# Changing a nanobody against a Cytophagales cell division protein

The nanobody covers a largely helical surface on its target, a protein involved in cell division from Cytophagales. Several leucines lie there among charged side chains, with the target's C-terminal tail at one edge.

Target sequence: MMEKQEVLQLHERLNERFFGASGLRDERALEAALARPLASFGGDELYPGPLEKAAALAESLTKNHPFVEGNMRTAYVLMRLQLLEAGLDLSAGEEERQQLMLALATSRMHYSQLLAWLQQHTKRAP

Starting nanobody: QVQLVESGGGLVQPGRSLRLSCAASGYISGVALWAWYRQAPGKQRELVASIVGDRYTFYADSVKGRFTISRDNGKNTVYLQMNSLKPEDTAVYYCNVDFSDYWGQGTQVTVSS

Modelled complex:
């Protein structure tokens, strides 16, 4: 998992490439989103597997809106990096990836729907 | 408009090395993430390696220990050092930025005796 400072640098570079305004709107919202995959209740992880962690991270970044712009782009890239750290990659085609990004940008996917999507569109990285 | 130009491929014998390069041009003011993919005949394009920032790297199991990804931010360029090449590494190699859908023409690597 990337640290907050590294996430800020990643967001800045991503957002400049798409001609968006960069910048942190709400630092506590970012910290909460980055902490969510590690959450526990009664000593049990709420998000025990890599797909659960990736889904929680992506949903929280898009819903918490920590950045002025580019929350979806940052969420998508961070989600993919978390999957890669666990030896996983997306198996979705271009159209399916674009539909996911739109759903994240419009907040149409909740955690359970995103997890189900990942379960069907993730493969072990070769 | 982003343009990606891969280079450095060729025909080599098993056990030899190649160094691939990819330059990004256009309006990229900074690349957050570079990746190398490859596509062998009759197979789907697959991730080979990626680098985020200066230090977060990933390698496919099939190339781990043999390939090294690196970047030069001043030249807006990514490299793939490929050592101990095997016939199974034969493919067209493509670079990618930020997990986007922009692709160049790729560079052919052929490992054959």
């Amino acid at each position: 998992m990337m640290e907050k400072q590294e996430v800020l640098q990643l967001h800045e570079r991503l957002n400049e490439r798409f001609f968006g305004a960069s910048g942190l709107r709400d630092e506590r919202a970012l910290e909460a989103a980055l902490a969510r995959p590690l959450a526990s209740f009664g000593g049990d992880e709420l998000y025990p597997g890599p797909l659960e962690k990736a889904a929680a991270l992506a949903e929280s970044l898009t819903k918490n809106h920590p950045f002025v712009e580019g929350n979806m782009r940052t969420a998508y890239v961070l989600m993919r990096l978390q999957l890669l750290e666990a030896g996983l990659d997306l198996s979705a085609g271009e159209e399916e990836r674009q539909q996911l990004m739109l759903a994240l940008a419009t907040s149409r996917m909740h955690y359970s729907q995103l997890l189900a999507w990942l379960q069907q569109h993730t493969k072990r990285a070769p | 408009q982003v343009q990606l130009v891969e280079s450095g491929g060729g025909l080599v014998q098993p056990g030899r090395s190649l160094r691939l390069s990819c330059a990004a041009s256009g309006y990229i003011s900074g690349v957050a993430l570079w990746a190398w993919y490859r596509q062998a005949p009759g197979k789907q394009r697959e991730l080979v390696a990626s680098i985020v920032g200066d230090r977060y790297t990933f390698y496919a199991d099939s190339v781990k220990g043999r390939f090294t990804i690196s970047r030069d931010n001043g030249k807006n360029t990514v490299y793939l050092q490929m050592n101990s090449l095997k016939p199974e590494d034969t493919a067209v190699y493509y670079c990618n930025v930020d997990f986007s859908d922009y692709w160049g023409q790729g560079t052919q690597v052929t490992v054959s005796s």

Numbering runs sequentially along each chain, without an antibody numbering scheme. All structures and binding outcomes here come from computation, with nothing measured at the bench. Each variant is compared with the template, meaning the best design so far.

## 1. V31F and A32I

What V31F and A32I do to predicted binding is weaken it greatly. In CDR1, Val31 grazes the target's Arg13 and Ala32 rests against its Leu14. With both enlarged, the binder cannot be placed reliably, which suggests crowding against this helix.

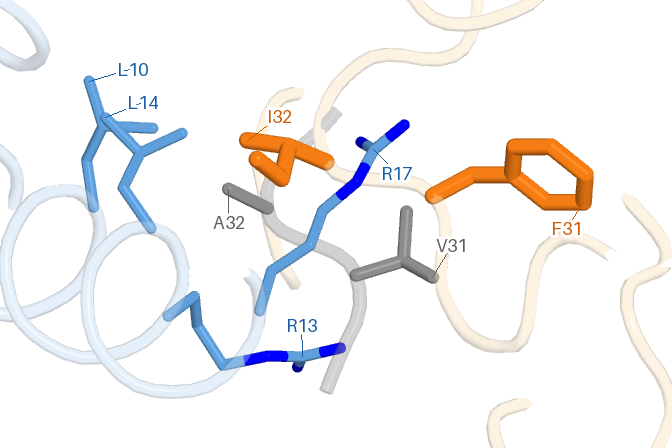
V31F and A32I near target Arg13 and Leu14, with old side chains gray, new ones orange and target residues blue. Dashes in these pictures mark polar contacts in a single prediction; the discussion ignores those that don't recur across predictions.

## 2. D98S and F99E

In the model, D98S and F99E render the binder far less sticky. In CDR3, Asp98 forms a salt bridge with the target's Arg17, while Phe99 lies against its Val77, Arg80, Leu81 and Leu84. No dependable pose remains. Losing the bridge and putting a charge on a greasy patch could both contribute.

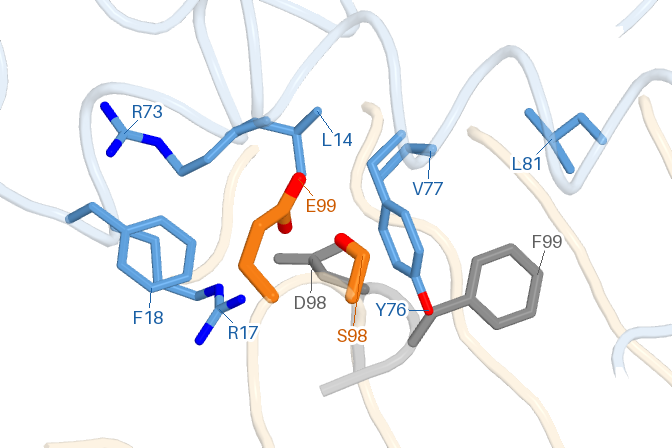
D98S and F99E, overlaid on the earlier pose, near target Arg17, Val77 and Leu81.

## 3. V31P and D98Y

Should V31P and D98Y be adopted, the target is expected to be held more tightly. Tyr98 gives up the salt bridge but meets the target's Leu10 as well as Leu14, and hydrogen bonds to the Leu14 backbone. An aromatic ring with a hydroxyl plausibly suits that combination.

Pro31 only brushes the target's Arg13, but the binder's Ser29 and Gly30 now engage that residue, while Ala32 leaves target Leu14. Proline may help shape the loop, though the credit cannot be divided. Both changes enter the template.

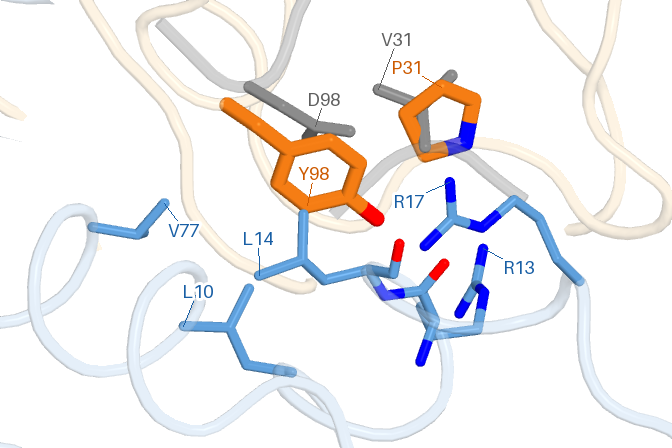
V31P and D98Y near target Leu10, Arg13 and Leu14.

## 4. V52I and Y98E

The V52I, Y98E variant probably binds far less strongly. Val52 in CDR2 touches the target's Met2 and Leu81, and Tyr98 covers its Leu10 and Leu14. The variant's placement is too uncertain to read new contacts from, so neither change can be singled out.

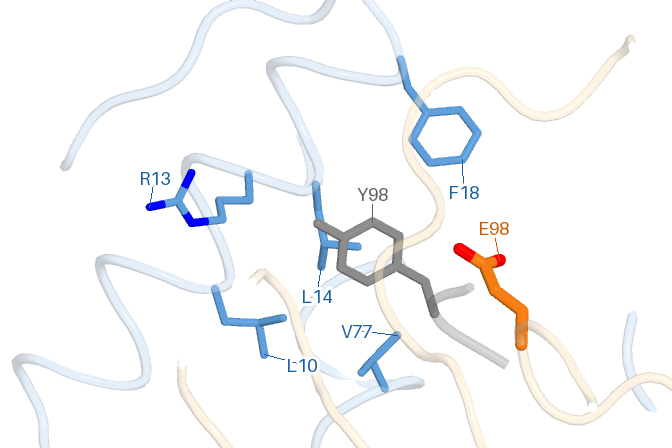
Y98E near target Leu10, Leu14 and Phe18.

## 5. V52F and F58L

In silico, affinity with V52F and F58L declines relative to the template. Phe52 leaves the target's Met2 and Leu81 for Gln9, Leu10 and Arg13, and position 58 in CDR2 shifts from target Leu84 to Glu85. Despite new contacts from the binder's Leu33 and Tyr56, CDR1 loses contacts with target Arg13. The larger ring may be pushing the binder into a poorer fit.

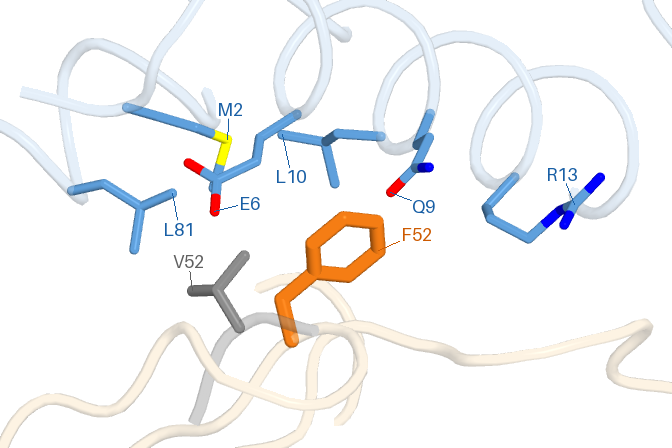
V52F among target Met2, Gln9, Leu10, Arg13 and Leu81.

## 6. Y56M and F58W

With Y56M and F58W installed, the binder is predicted to be about equivalent. In CDR2, Met56 trades tyrosine's hydrogen bond with target Glu6 for contact with Met2. Trp58 keeps the target's Leu84 and reaches Ala125 and Pro126, while the binder's Phe99 loses target Val77. Gains and losses may cancel, and the template stays.

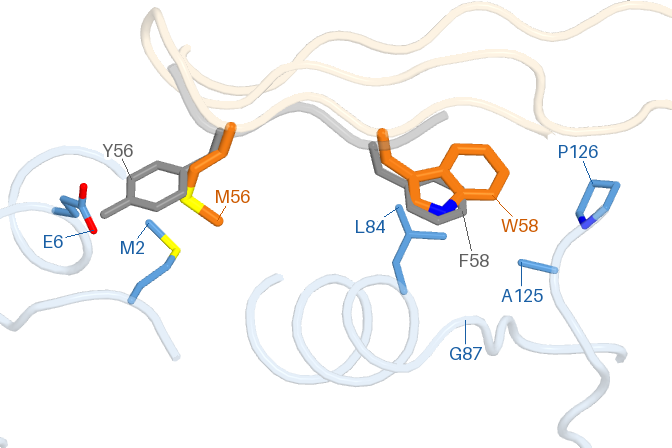
Y56M and F58W near target Met2, Glu6, Leu84 and Pro126.

## 7. P31F and Y98D

The computed effect of P31F and Y98D is to weaken binding sharply. Phe31 leans on the target's Arg17 and Asp98 restores the salt bridge to it. However, tyrosine's contact with target Leu10 and its backbone hydrogen bond disappear, as does the hold of the binder's Ser29 and Gly30 on target Arg13. The bridge appears to be poor compensation.

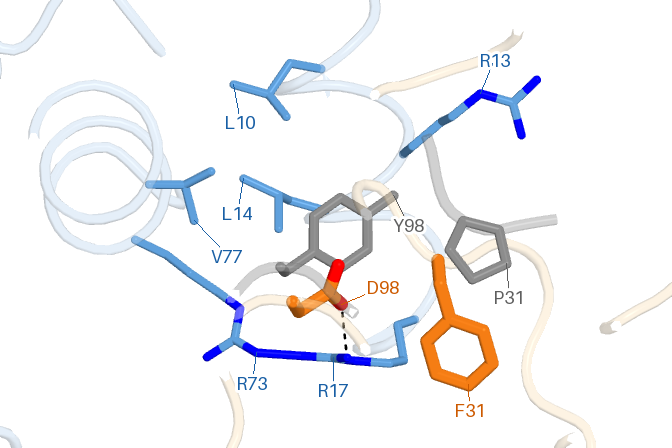
P31F and Y98D near target Leu10, Arg13, Leu14 and Arg17.

## 8. Y98I and F99D

Y98I and F99D render the modelled binder much less sticky, and its position becomes uncertain. Both CDR3 rings go at once. Isoleucine cannot supply tyrosine's hydrogen bond to the target's Leu14 backbone, and aspartate is a poor chemical match for its Leu81 and Leu84.

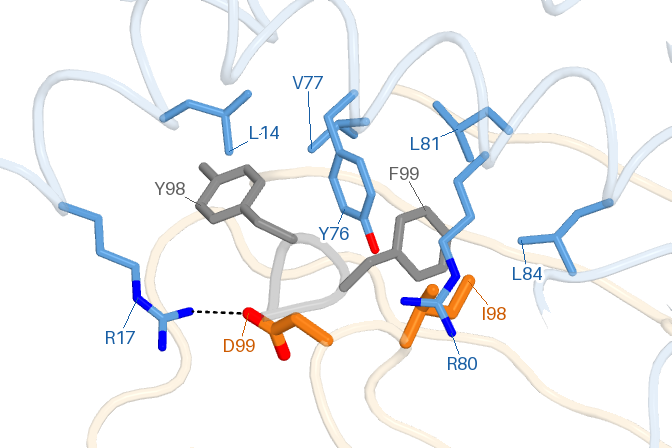
Y98I and F99D near target Leu14, Val77, Leu81 and Leu84.

## 9. Y27T and S29G

Should Y27T and S29G be adopted, the predicted hold on the target is far weaker. In CDR1, Tyr27 has no steady contact and Thr27 only skims target Arg17. Ser29 rests on the target's Arg13 and makes a backbone hydrogen bond with Glu16, whereas Gly29 keeps just a faint touch on Arg13. Glycine may also loosen the loop.

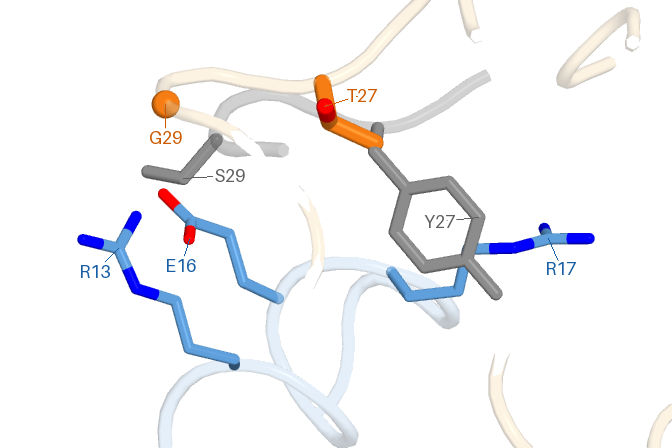
Y27T and S29G near target Arg13, Glu16 and Arg17.

## 10. S50R and F99I

The S50R, F99I variant probably binds much less strongly, and no credible pose emerges. Ser50 in CDR2 just reaches the target's Leu84, so arginine brings bulk and charge beside a hydrophobic residue. Ile99 stays nonpolar but may not span the target from Val77 to Leu84 as the ring does.

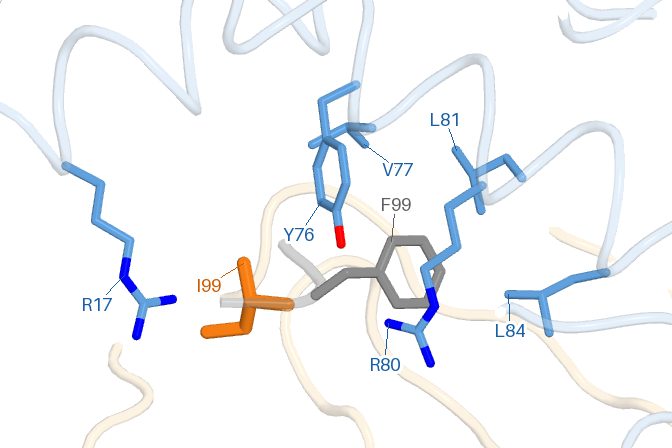
F99I near target Val77, Arg80, Leu81 and Leu84.

## 11. F58Y and Y98E

In silico, affinity with F58Y and Y98E falls far below the template's. Tyr58 adds a hydroxyl to the ring that meets target Leu84, and Glu98 replaces the ring covering target Leu10 and Leu14. Without a trustworthy pose, contacts cannot show which matters more.

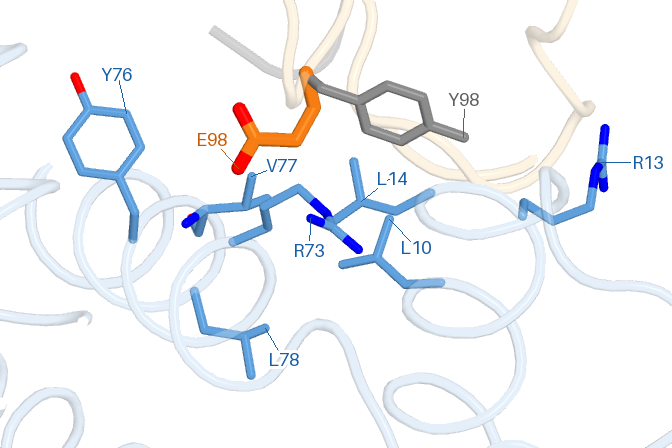
Y98E, overlaid on the earlier pose, near target Leu10 and Leu14.

## 12. V52I and F58L

With V52I and F58L installed, the binder is expected to be inferior. Ile52 keeps the target's Leu81 but loses Met2, and Leu58 touches its Leu84 and Glu85. The binder's Tyr56 lets go of target Glu6, while Tyr98 gains target Arg13. Both Leu58 variants decline, hinting that a ring fits better here, although neither isolates that change.

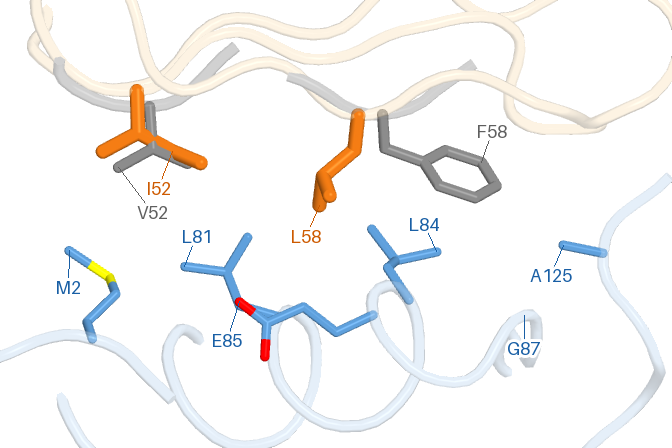
V52I and F58L near target Met2, Leu81, Leu84 and Glu85.

## 13. F58Y and Y98D

What F58Y and Y98D do to modelled binding is weaken it severely. As in variant 11, a hydroxyl is added near target Leu84, an acid replaces the ring on target Leu10 and Leu14, and the pose is unresolved. Shortening the acid offers no rescue.

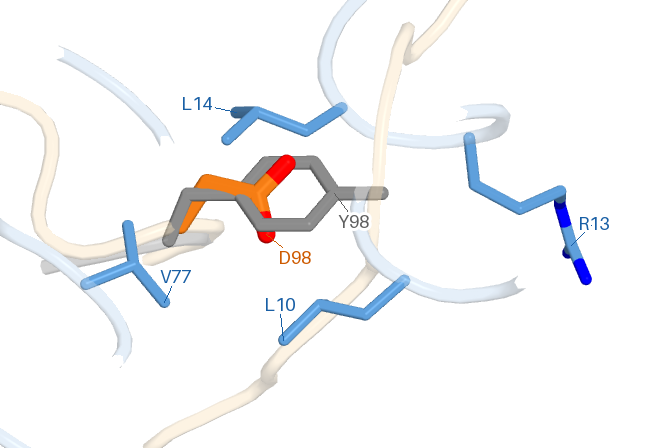
Y98D, overlaid on the earlier pose, near target Leu10 and Leu14.

## 14. I28T and Y98E

In the model, I28T and Y98E leave the binder about as sticky as before. Thr28 in CDR1 gives up isoleucine's contact with target Phe19. Glu98 keeps only the target's Leu14, which the binder's Ala32 also regains, while Ser29 slips off target Arg13.

These contacts do not explain why Glu98 is tolerated here, but its effect evidently depends on the accompanying change. The template stays.

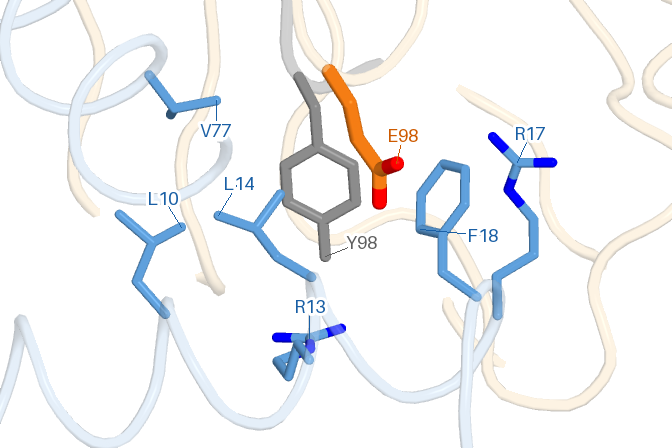
Y98E near target Leu10, Arg13 and Leu14.

## 15. G30L and F58H

Should G30L and F58H be adopted, the target is predicted to be held far more weakly. Leu30 in CDR1 keeps the backbone hydrogen bond to target Arg13, though neighbouring Ser29 loses its contact there. His58 still touches the target's Leu84 and adds a hydrogen bond to its backbone. The contacts hardly account for so large a drop, so loop strain or the more polar ring may be involved.

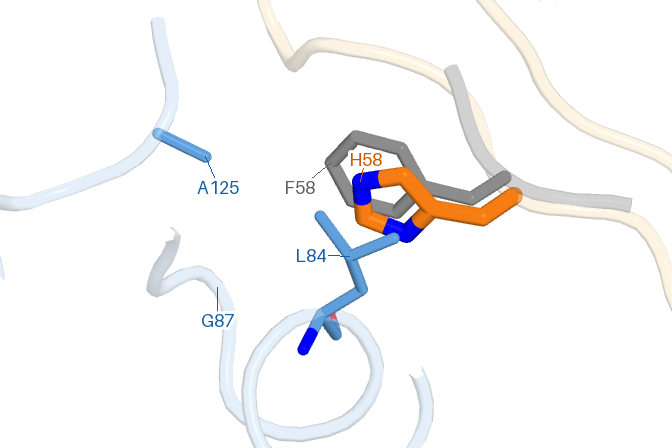
F58H near target Leu84, Gly87 and Ala125.

## 16. Y27R and F99N

The Y27R, F99N variant probably binds far less strongly and has no settled pose. Tyr27 has no steady contact to lose, although arginine could be repelled by the target's nearby Arg17. Asn99 offers a small polar group where phenylalanine covers target Val77, Leu81 and Leu84, the likelier cost.

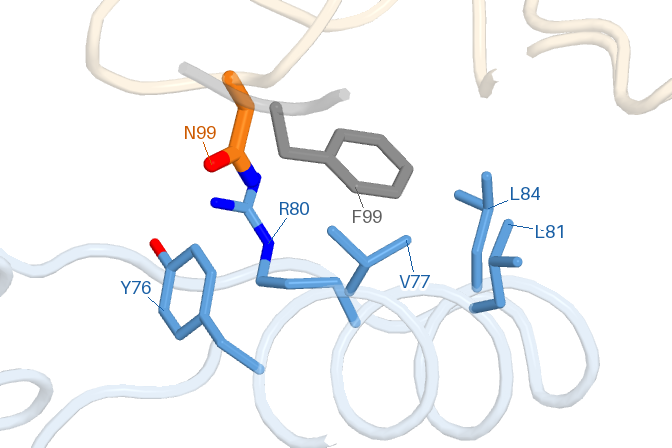
F99N, overlaid on the earlier pose, near target Val77, Leu81 and Leu84.

## 17. Y27N and Y56T

In silico, affinity with Y27N and Y56T improves over the template. Asn27 lightly touches the target's Glu16 and Arg17, while Thr56 drops the hydrogen bond to target Glu6 and makes no steady contact.

The binder's Ser25 and Pro31 now engage target Arg17 and Phe58 reaches target Pro126, although Val52 loses target Met2 and Phe99 loses target Val77. Removing two bulky rings may let the binder settle differently. Both changes are carried forward.

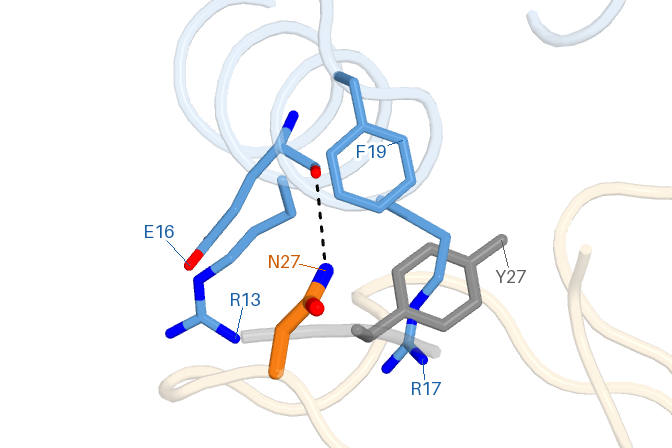
Y27N near target Glu16 and Arg17.

## 18. L33H and F99W

With L33H and F99W installed, the binder is predicted to be far inferior, with no reliable placement. Leu33 in CDR1 and Phe99 both lie against the target's Leu81. Histidine adds polarity and tryptophan adds bulk, and either could spoil that shared fit.

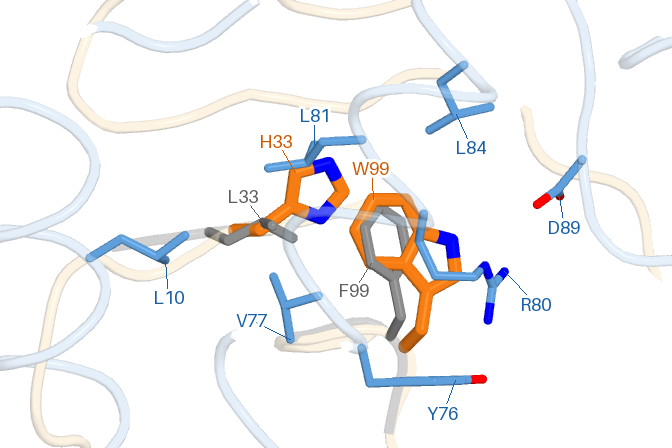
L33H and F99W, overlaid on the earlier pose, near target Arg80, Leu81 and Leu84.

## What the predictions favor

The best design is variant 17, carrying Y27N, V31P, Y56T and D98Y. It has a confidently modelled interface and is predicted to bind far better than the starting nanobody.

Final nanobody: QVQLVESGGGLVQPGRSLRLSCAASGNISGPALWAWYRQAPGKQRELVASIVGDRTTFYADSVKGRFTISRDNGKNTVYLQMNSLKPEDTAVYYCNVYFSDYWGQGTQVTVSS

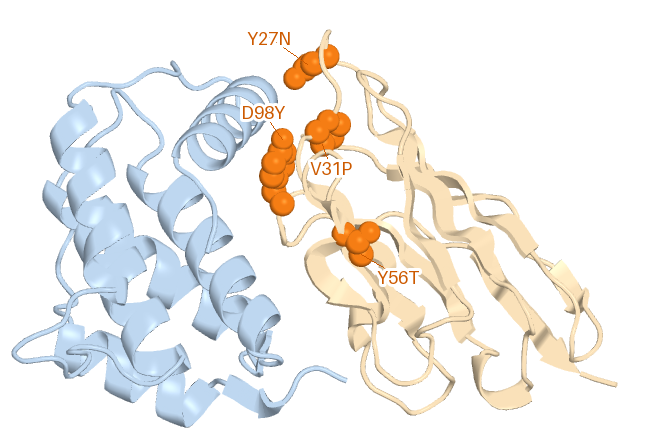
The final complex, with the target pale blue, the binder pale orange and side chains that differ from the start as orange spheres.

The predictions favor nonpolar cover for the target's Leu81 and Leu84, supplied by the binder's Leu33, Leu47, Val52, Phe58 and Phe99. Every variant replacing Phe99 loses its pose, though each carries a second change. Position 58 appears to prefer phenylalanine or tryptophan to leucine or more polar rings.

On the target's first helix, they favor Tyr98, which finally spans Leu10, Arg13, Leu14, Arg17 and Phe18. Variants with an acid there fare much worse, with one exception. Beside it, a compact CDR1 of Ser29, Gly30, Pro31 and Ala32 follows the helix, and positions 27 and 56 do well with small polar residues.

Salt bridges sit around these patches, from the binder's Arg55 to target Glu6 and Glu85 and from its Asp101 to target Arg97, though no variant tests them. The predictions argue against adding bulk at binder positions 30 to 32 or 52, stripping Ser29 to glycine, and putting polar groups against the target's Leu81 and Leu84.